Mutating a nanobody against a HicB-like antitoxin

The target is a bacterial HicB-like antitoxin domain-containing protein: MRYKIVFEWDEGDGGFTVTVPALPGCITEGDTIEEALVNAKEAIRGYLKALEIQGKPIPQSDAIPFEKQELVINI

The starting nanobody, numbered sequentially rather than by an antibody scheme, is: QVQLVESGGGLVQAGGSLRLSCAASGSTSSIILTGWYRQAPGKERELVAAISGNGRSTYYADSVKGRFTISRDNAKNTVYLQMNSLKPEDTAVYYCAALLRGVYYDYWGQGTQVTVSS

Computed backbone of the complex, before any changes:
Amino acid sequence: MRYKIVFEWDEGDGGFTVTVPALPGCITEGDTIEEALVNAKEAIRGYLKALEIQGKPIPQSDAIPFEKQELVINI
Amino acid sequence: QVQLVESGGGLVQAGGSLRLSCAASGSTSSIILTGWYRQAPGKERELVAAISGNGRSTYYADSVKGRFTISRDNAKNTVYLQMNSLKPEDTAVYYCAALLRGVYYDYWGQGTQVTVSS
């Protein structure tokens, strides 16, 4: 199962926020991209397991080979 | 493991406000996601709002955007749901649930009743 994830830089706290469009409310964060990826994997695995235990359907994979990342750079 | 205790529910007139609290105890540093769910009679439990472990990210269902605010107080290990402009359609049992790092199931509180009269 592969899901698209969206990273956004949070200028206020100096870290990344992560959302998963196919999984409403599956959100997390990290201070680096690497940490955010680790946290995203944990959040997705836990979210999907919770759906399975509740007997709810697992959302279809929505990942595509190319995915743009939006970063805001201050000059 | 964690224990979650909801509080702050009650009876309120339409247009009123309530603040729900979800107090967490135990291995609270392992919480990566806390969500507020609600279940009205005869309906499935639905996610209303969620907040990430350090509070950096939030989510709201469309039905509550602009009226509800989720927040956390890390010193008290408590997640709040501020519910404003309440409608009779918001009547439900509200549950908090937490997802922990390295654990493949979520933890649930017992729920708190919110009743909005017209």

Every structure and binding outcome here is computed, not measured in an experiment.

1. Does the L99I variant retain, exceed or fall short of the starting design's binding? It is predicted to exceed it. In the binder's CDR3, leucine lies against A43 and G46 of a target helix, and isoleucine keeps both while adding Y47. Contacts elsewhere shift in both directions, but a side chain that branches nearer the backbone may fit this flat patch better. The variant becomes the template, the best design so far and the base for further mutations.

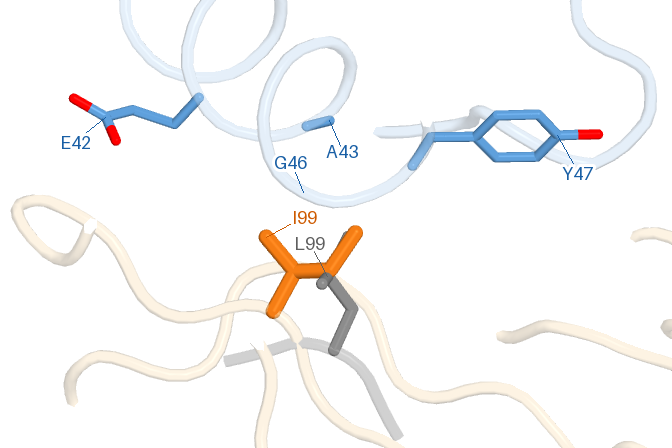
L99I beside target residues E42, A43, G46 and Y47, with the old side chain gray, the new one orange and the target's residues blue. In every panel, a dashed line is a polar contact in that particular model; the text follows the consensus of the predictions, so the two can differ.

2. Suppose I32S is introduced into CDR1: what happens to binding? It probably weakens sharply. Isoleucine rests on the target's N39, E42 and A43, whereas the serine variant has no reliable modelled pose. Small, polar serine likely offers too little nonpolar surface to cover this part of the helix, so I32 stays.

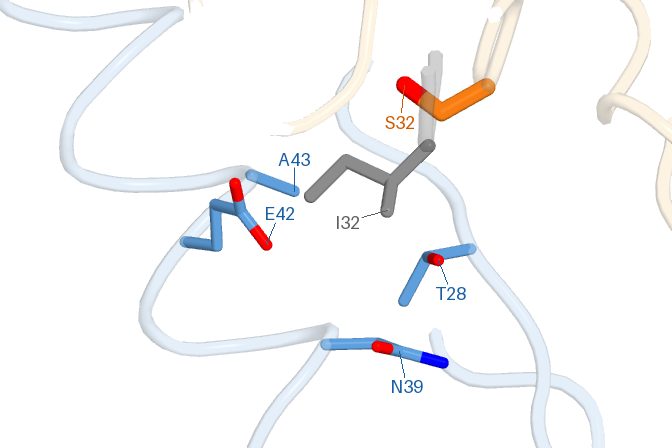
I32S with target residues T28, N39, E42 and A43.

3. How would you describe the impact of G53S on binding? Negligible, most likely. This CDR2 glycine hydrogen-bonds to the target's E29 through its backbone. Serine also bonds to E29, and the binder's N54 regains a hydrogen bond to that residue. Polar groups here may gain little over bonding to water, and the template keeps glycine.

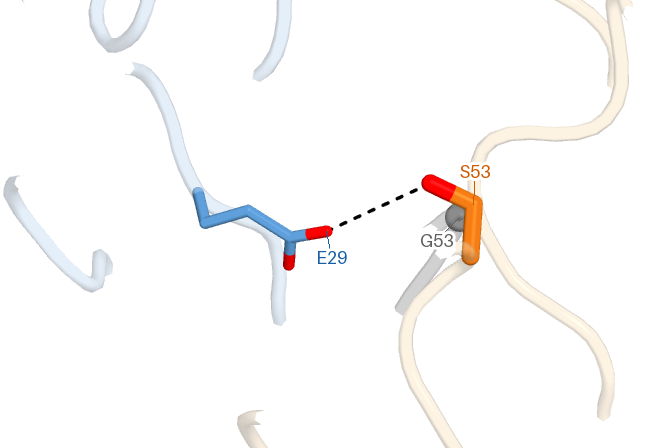
G53S with target residue E29.

4. If A50R and S52K are made together, is the result a stronger or weaker binder? Much weaker, by prediction. In CDR2, A50 only grazes the target's G25 and I27, while S52 sits against T28 and hydrogen-bonds to E29. The variant cannot be placed with confidence. Two long, charged side chains may crowd the target strand, though either could be responsible, and neither is kept.

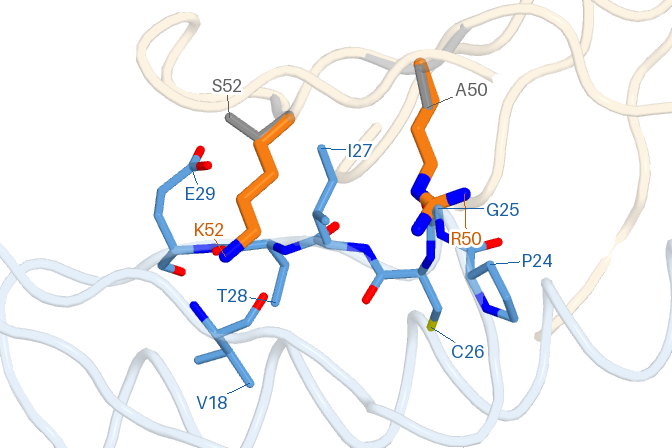
A50R and S52K laid onto the earlier design's pose, near target residues P24 to E29.

5. What is the binding consequence of Y59M? Greatly reduced binding is predicted. The CDR2 tyrosine lies on P24 and G25 in a target loop, and with methionine no dependable pose emerges. A flat ring can stack on proline and on the exposed backbone of glycine, which a flexible chain probably does less well. Tyrosine stays.

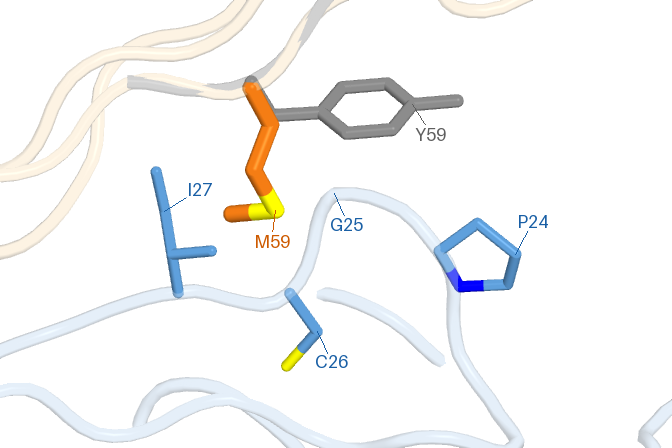
Y59M laid onto the earlier design's pose, with target residues P24, G25, C26 and I27.

6. Could Y59L give the binder a tighter hold on the target? No, the expected hold is far looser. Leucine replaces the ring over the target's P24 and G25, and again the model finds no convincing arrangement. Hydrophobicity alone seems insufficient here, pointing to tyrosine's shape or perhaps its hydroxyl. The template is unchanged.

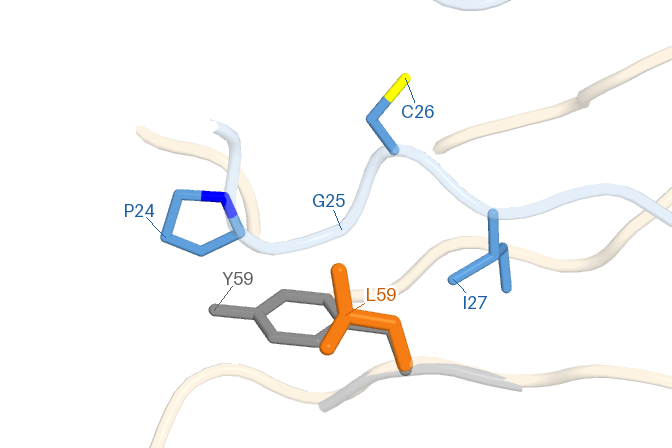
Y59L laid onto the earlier design's pose, with target residues P24, G25, C26 and I27.

7. Does the variant with I32V and Y105N match, exceed or fall short of the template's binding? It exceeds it in the prediction. V32 keeps the target's N39 and A43, gives up E42 and gains a backbone hydrogen bond to T28. In CDR3, Y105 has no consistent contact, while asparagine just brushes the target's K49. Valine may let CDR1 settle nearer the strand while staying nonpolar, but the credit cannot be divided. Both mutations join the template.

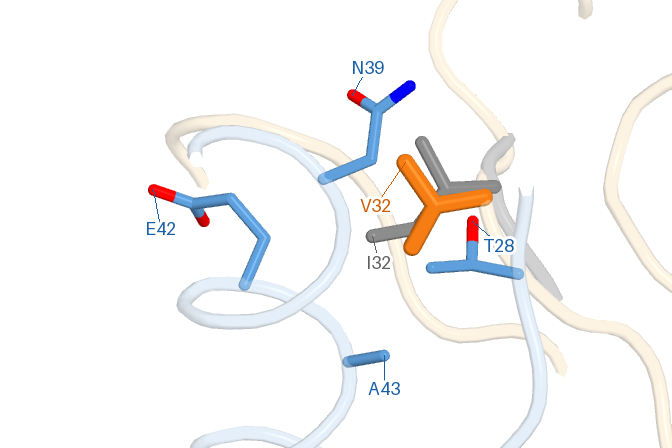
I32V with target residues T28, N39, E42 and A43.

8. What happens to binding if L33I is introduced? It is likely to weaken severely. This CDR1 leucine packs against the target's I27, whereas isoleucine meets C26 instead. The binder's V32 also loses target N39, and its framework residues Y37 and R45 lose target Q54, despite a couple of gains in CDR2. The altered branching may unseat the binder from the helix, so leucine remains.

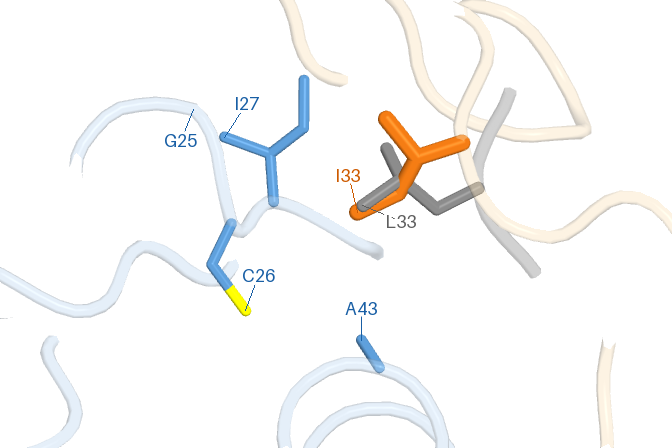
L33I with target residues G25, C26, I27 and A43.

9. What impact does R101Y have on binding? A negative one, most likely. The CDR3 arginine hydrogen-bonds to the target's N39 and lies along E42. Tyrosine touches V38 and E42 but loses the hydrogen bond. That bond, and a positive charge beside a glutamate, are probably worth more than the ring's packing. Arginine is kept.

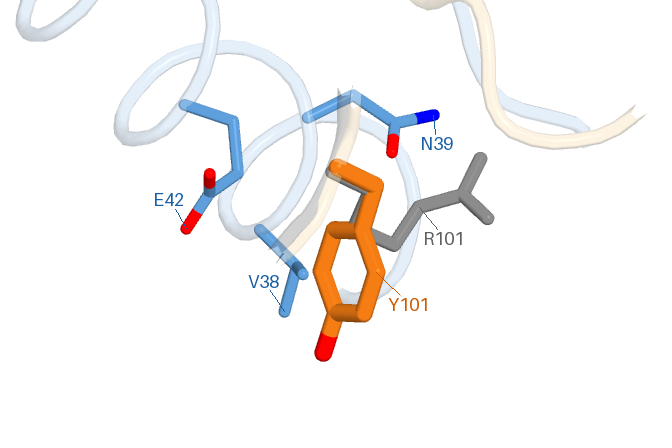
R101Y with target residues V38, N39 and E42.

10. Would S57H with Y59Q make a stronger or weaker binder? A far weaker one is predicted. In the template's CDR2, S57 touches the target's I27 and Y59 covers P24 and G25, but the variant yields no trustworthy pose. Losing tyrosine could be enough, given the earlier variants at 59, so histidine's own effect is unknown. Neither mutation is adopted.

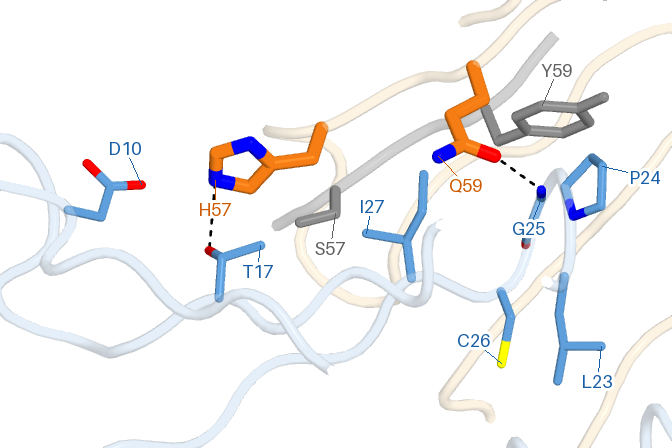
S57H and Y59Q with target residues including T17, P24, G25 and I27.

11. What do V32I and L100R together mean for binding? Reduced binding, according to the model. Isoleucine regains the target's E42 but loses the backbone bond to T28. In CDR3, leucine skims the target's E42 and R45, and arginine skims only E42. The binder's D106 and W108 also leave target G46 and A50. The result fits a preference for valine at 32, although arginine may contribute, and both mutations are dropped.

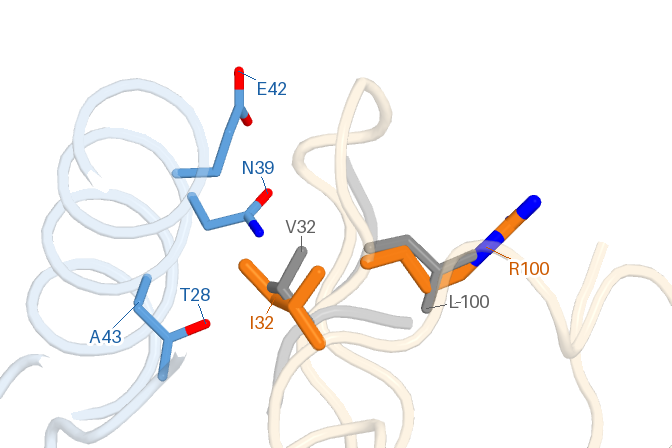
V32I and L100R with target residues T28, N39, E42 and A43.

12. Could N54Q tighten the binder's hold? Yes, a tighter hold is predicted. At this CDR2 position, glutamine keeps asparagine's packing and backbone bond with the target's E29 but loses the side-chain hydrogen bond. The binder's S52 now packs on target E29 and its S57 on T17, while a few neighbouring contacts disappear. These exchanges do not clearly explain the gain. N54Q enters the template.

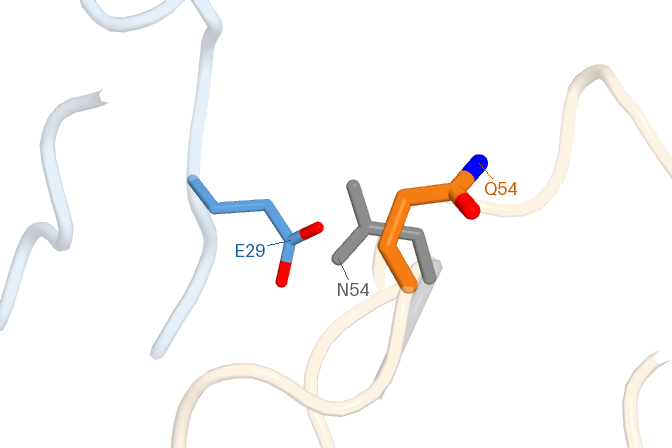
N54Q with target residue E29.

13. Does the variant with R56L and N105Q retain, surpass or fall short of the template's binding? It is computed to fall far short. R56 in CDR2 forms salt bridges with the target's D13 and D31 and lies across G15, T17 and E29, while N105 now hydrogen-bonds to target K49. The variant has no credible pose. Leucine in an acidic patch is the likelier cause, though the pair cannot prove it, and neither is kept.

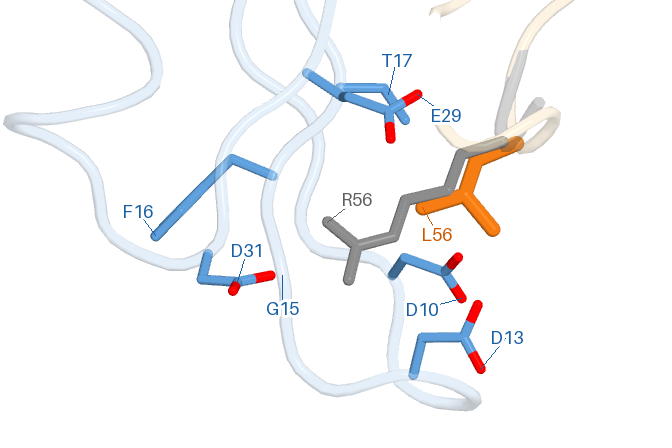
R56L laid onto the earlier design's pose, with target residues including D13, T17, E29 and D31.

14. Suppose L100E is introduced: how does binding respond? Probably with little change at all. Leucine and glutamate make the same backbone hydrogen bond to the target's R45, and the binder's S52 picks up target I27. A contact made through the main chain would explain why such different side chains perform alike. The template keeps leucine.

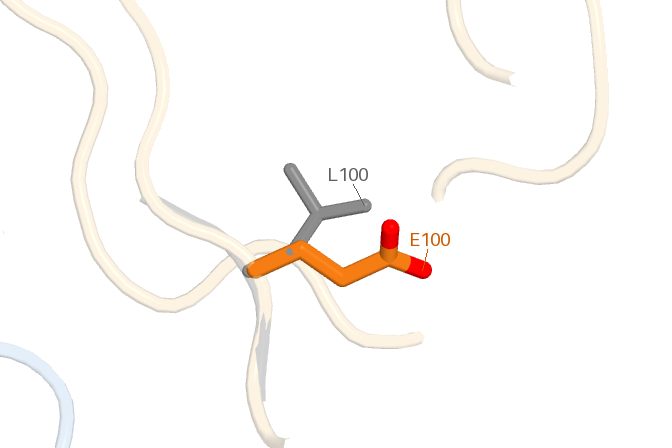
L100E, with no target residue close enough to be drawn.

15. How would you describe the effect of S52N with R56K on binding? Strongly negative, most likely. N52 keeps serine's contacts and adds the target's I27. K56 retains the salt bridge to target D31, but loses the one to D13, the packing on G15 and T17, and the backbone bond to E29. The binder's V32 also loses its bond to target T28. Lysine may be unable to span the patch as arginine's broad tip does, or asparagine may crowd the strand. Neither is carried forward.

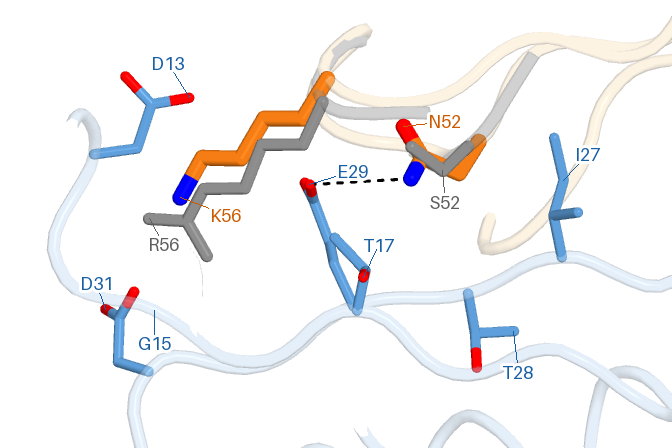
S52N and R56K with target residues including D13, T17, T28, E29 and D31.

16. If I99V is made, is the binder stronger or weaker? Stronger, the model predicts. Valine keeps only the target's G46, giving up A43 and Y47. However, the binder's Y37 gains target A50, and the binder's A50 and S52 both pack on target I27. A smaller branched residue may let the surrounding surfaces close up, which suggests that the Y47 contact was never essential. The template takes valine.

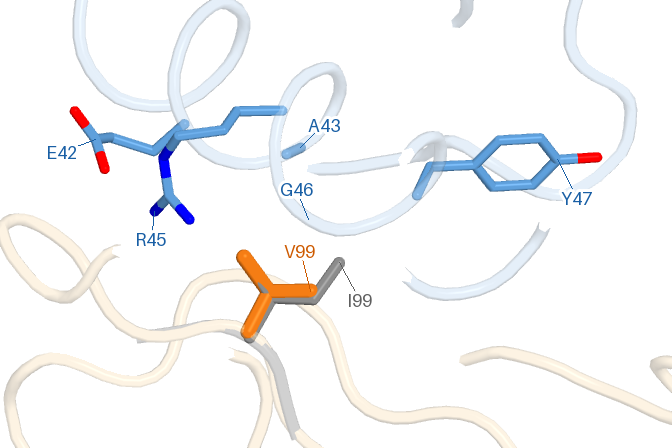
I99V with target residues E42, A43, R45, G46 and Y47.

17. What is the consequence of R56Y for binding? A large reduction is expected. Arginine here forms salt bridges with the target's E29 and D31 and packs against D13 and T17, while the tyrosine variant has no confident placement. This single mutation isolates position 56 and suggests that a neutral ring cannot replace the positive charge among these carboxylates. Arginine stays.

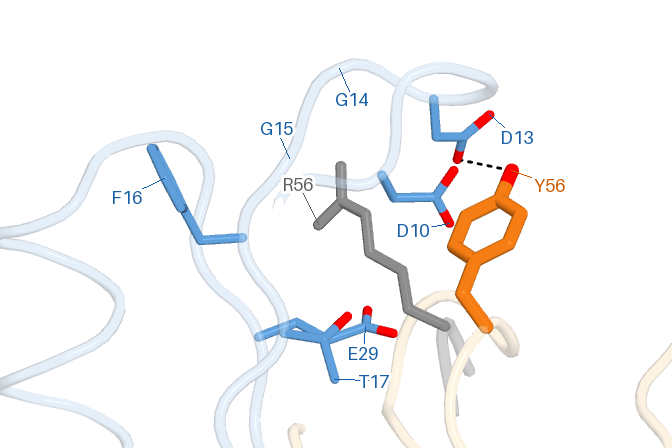
R56Y laid onto the earlier design's pose, with target residues including D10, D13, T17 and E29.

The best design overall comes from variant 16 and differs from the start by I32V, N54Q, L99V and Y105N. It has a confidently modelled interface and is predicted to bind far better than the starting nanobody.

Its sequence is: QVQLVESGGGLVQAGGSLRLSCAASGSTSSIVLTGWYRQAPGKERELVAAISGQGRSTYYADSVKGRFTISRDNAKNTVYLQMNSLKPEDTAVYYCAAVLRGVYNDYWGQGTQVTVSS

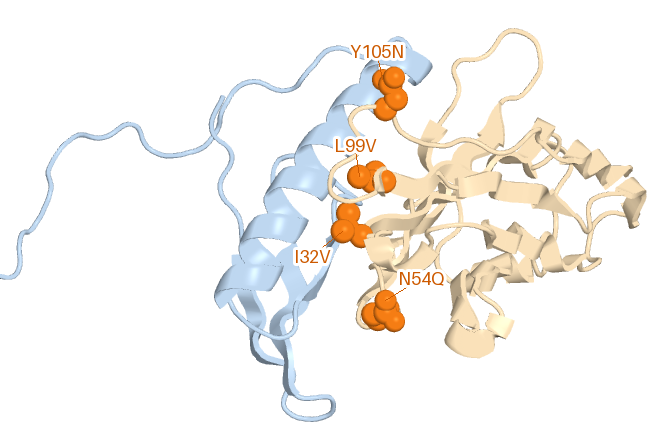
The final complex, with the target pale blue, the binder pale orange and the side chains that differ from the start shown as orange spheres.

So what does this target want? Along its helix, the predictions favor compact, branched, nonpolar side chains: valine at binder position 99 over target G46 and, less certainly, valine at 32 against N39 and A43. They also favor arginine at 101, bonding to target N39. The binder's Y37 and W108 cover the helix farther along, though neither is varied here.

On the neighbouring strand and loops, the predictions favor leucine at binder position 33 against target I27, tyrosine at 59 over P24 and G25, and arginine at 56 among D13, E29 and D31. Glutamine is preferred to asparagine at 54, and small residues at 50 and 52 look safest, although those two are only changed in pairs. There is some freedom at 53, which accepts serine, and at 100, which accepts glutamate.

The changes to avoid, on these predictions, are serine at 32, isoleucine at 33, tyrosine at 101, long charged residues at 50 and 52 together, and giving up either R56 or the ring of Y59.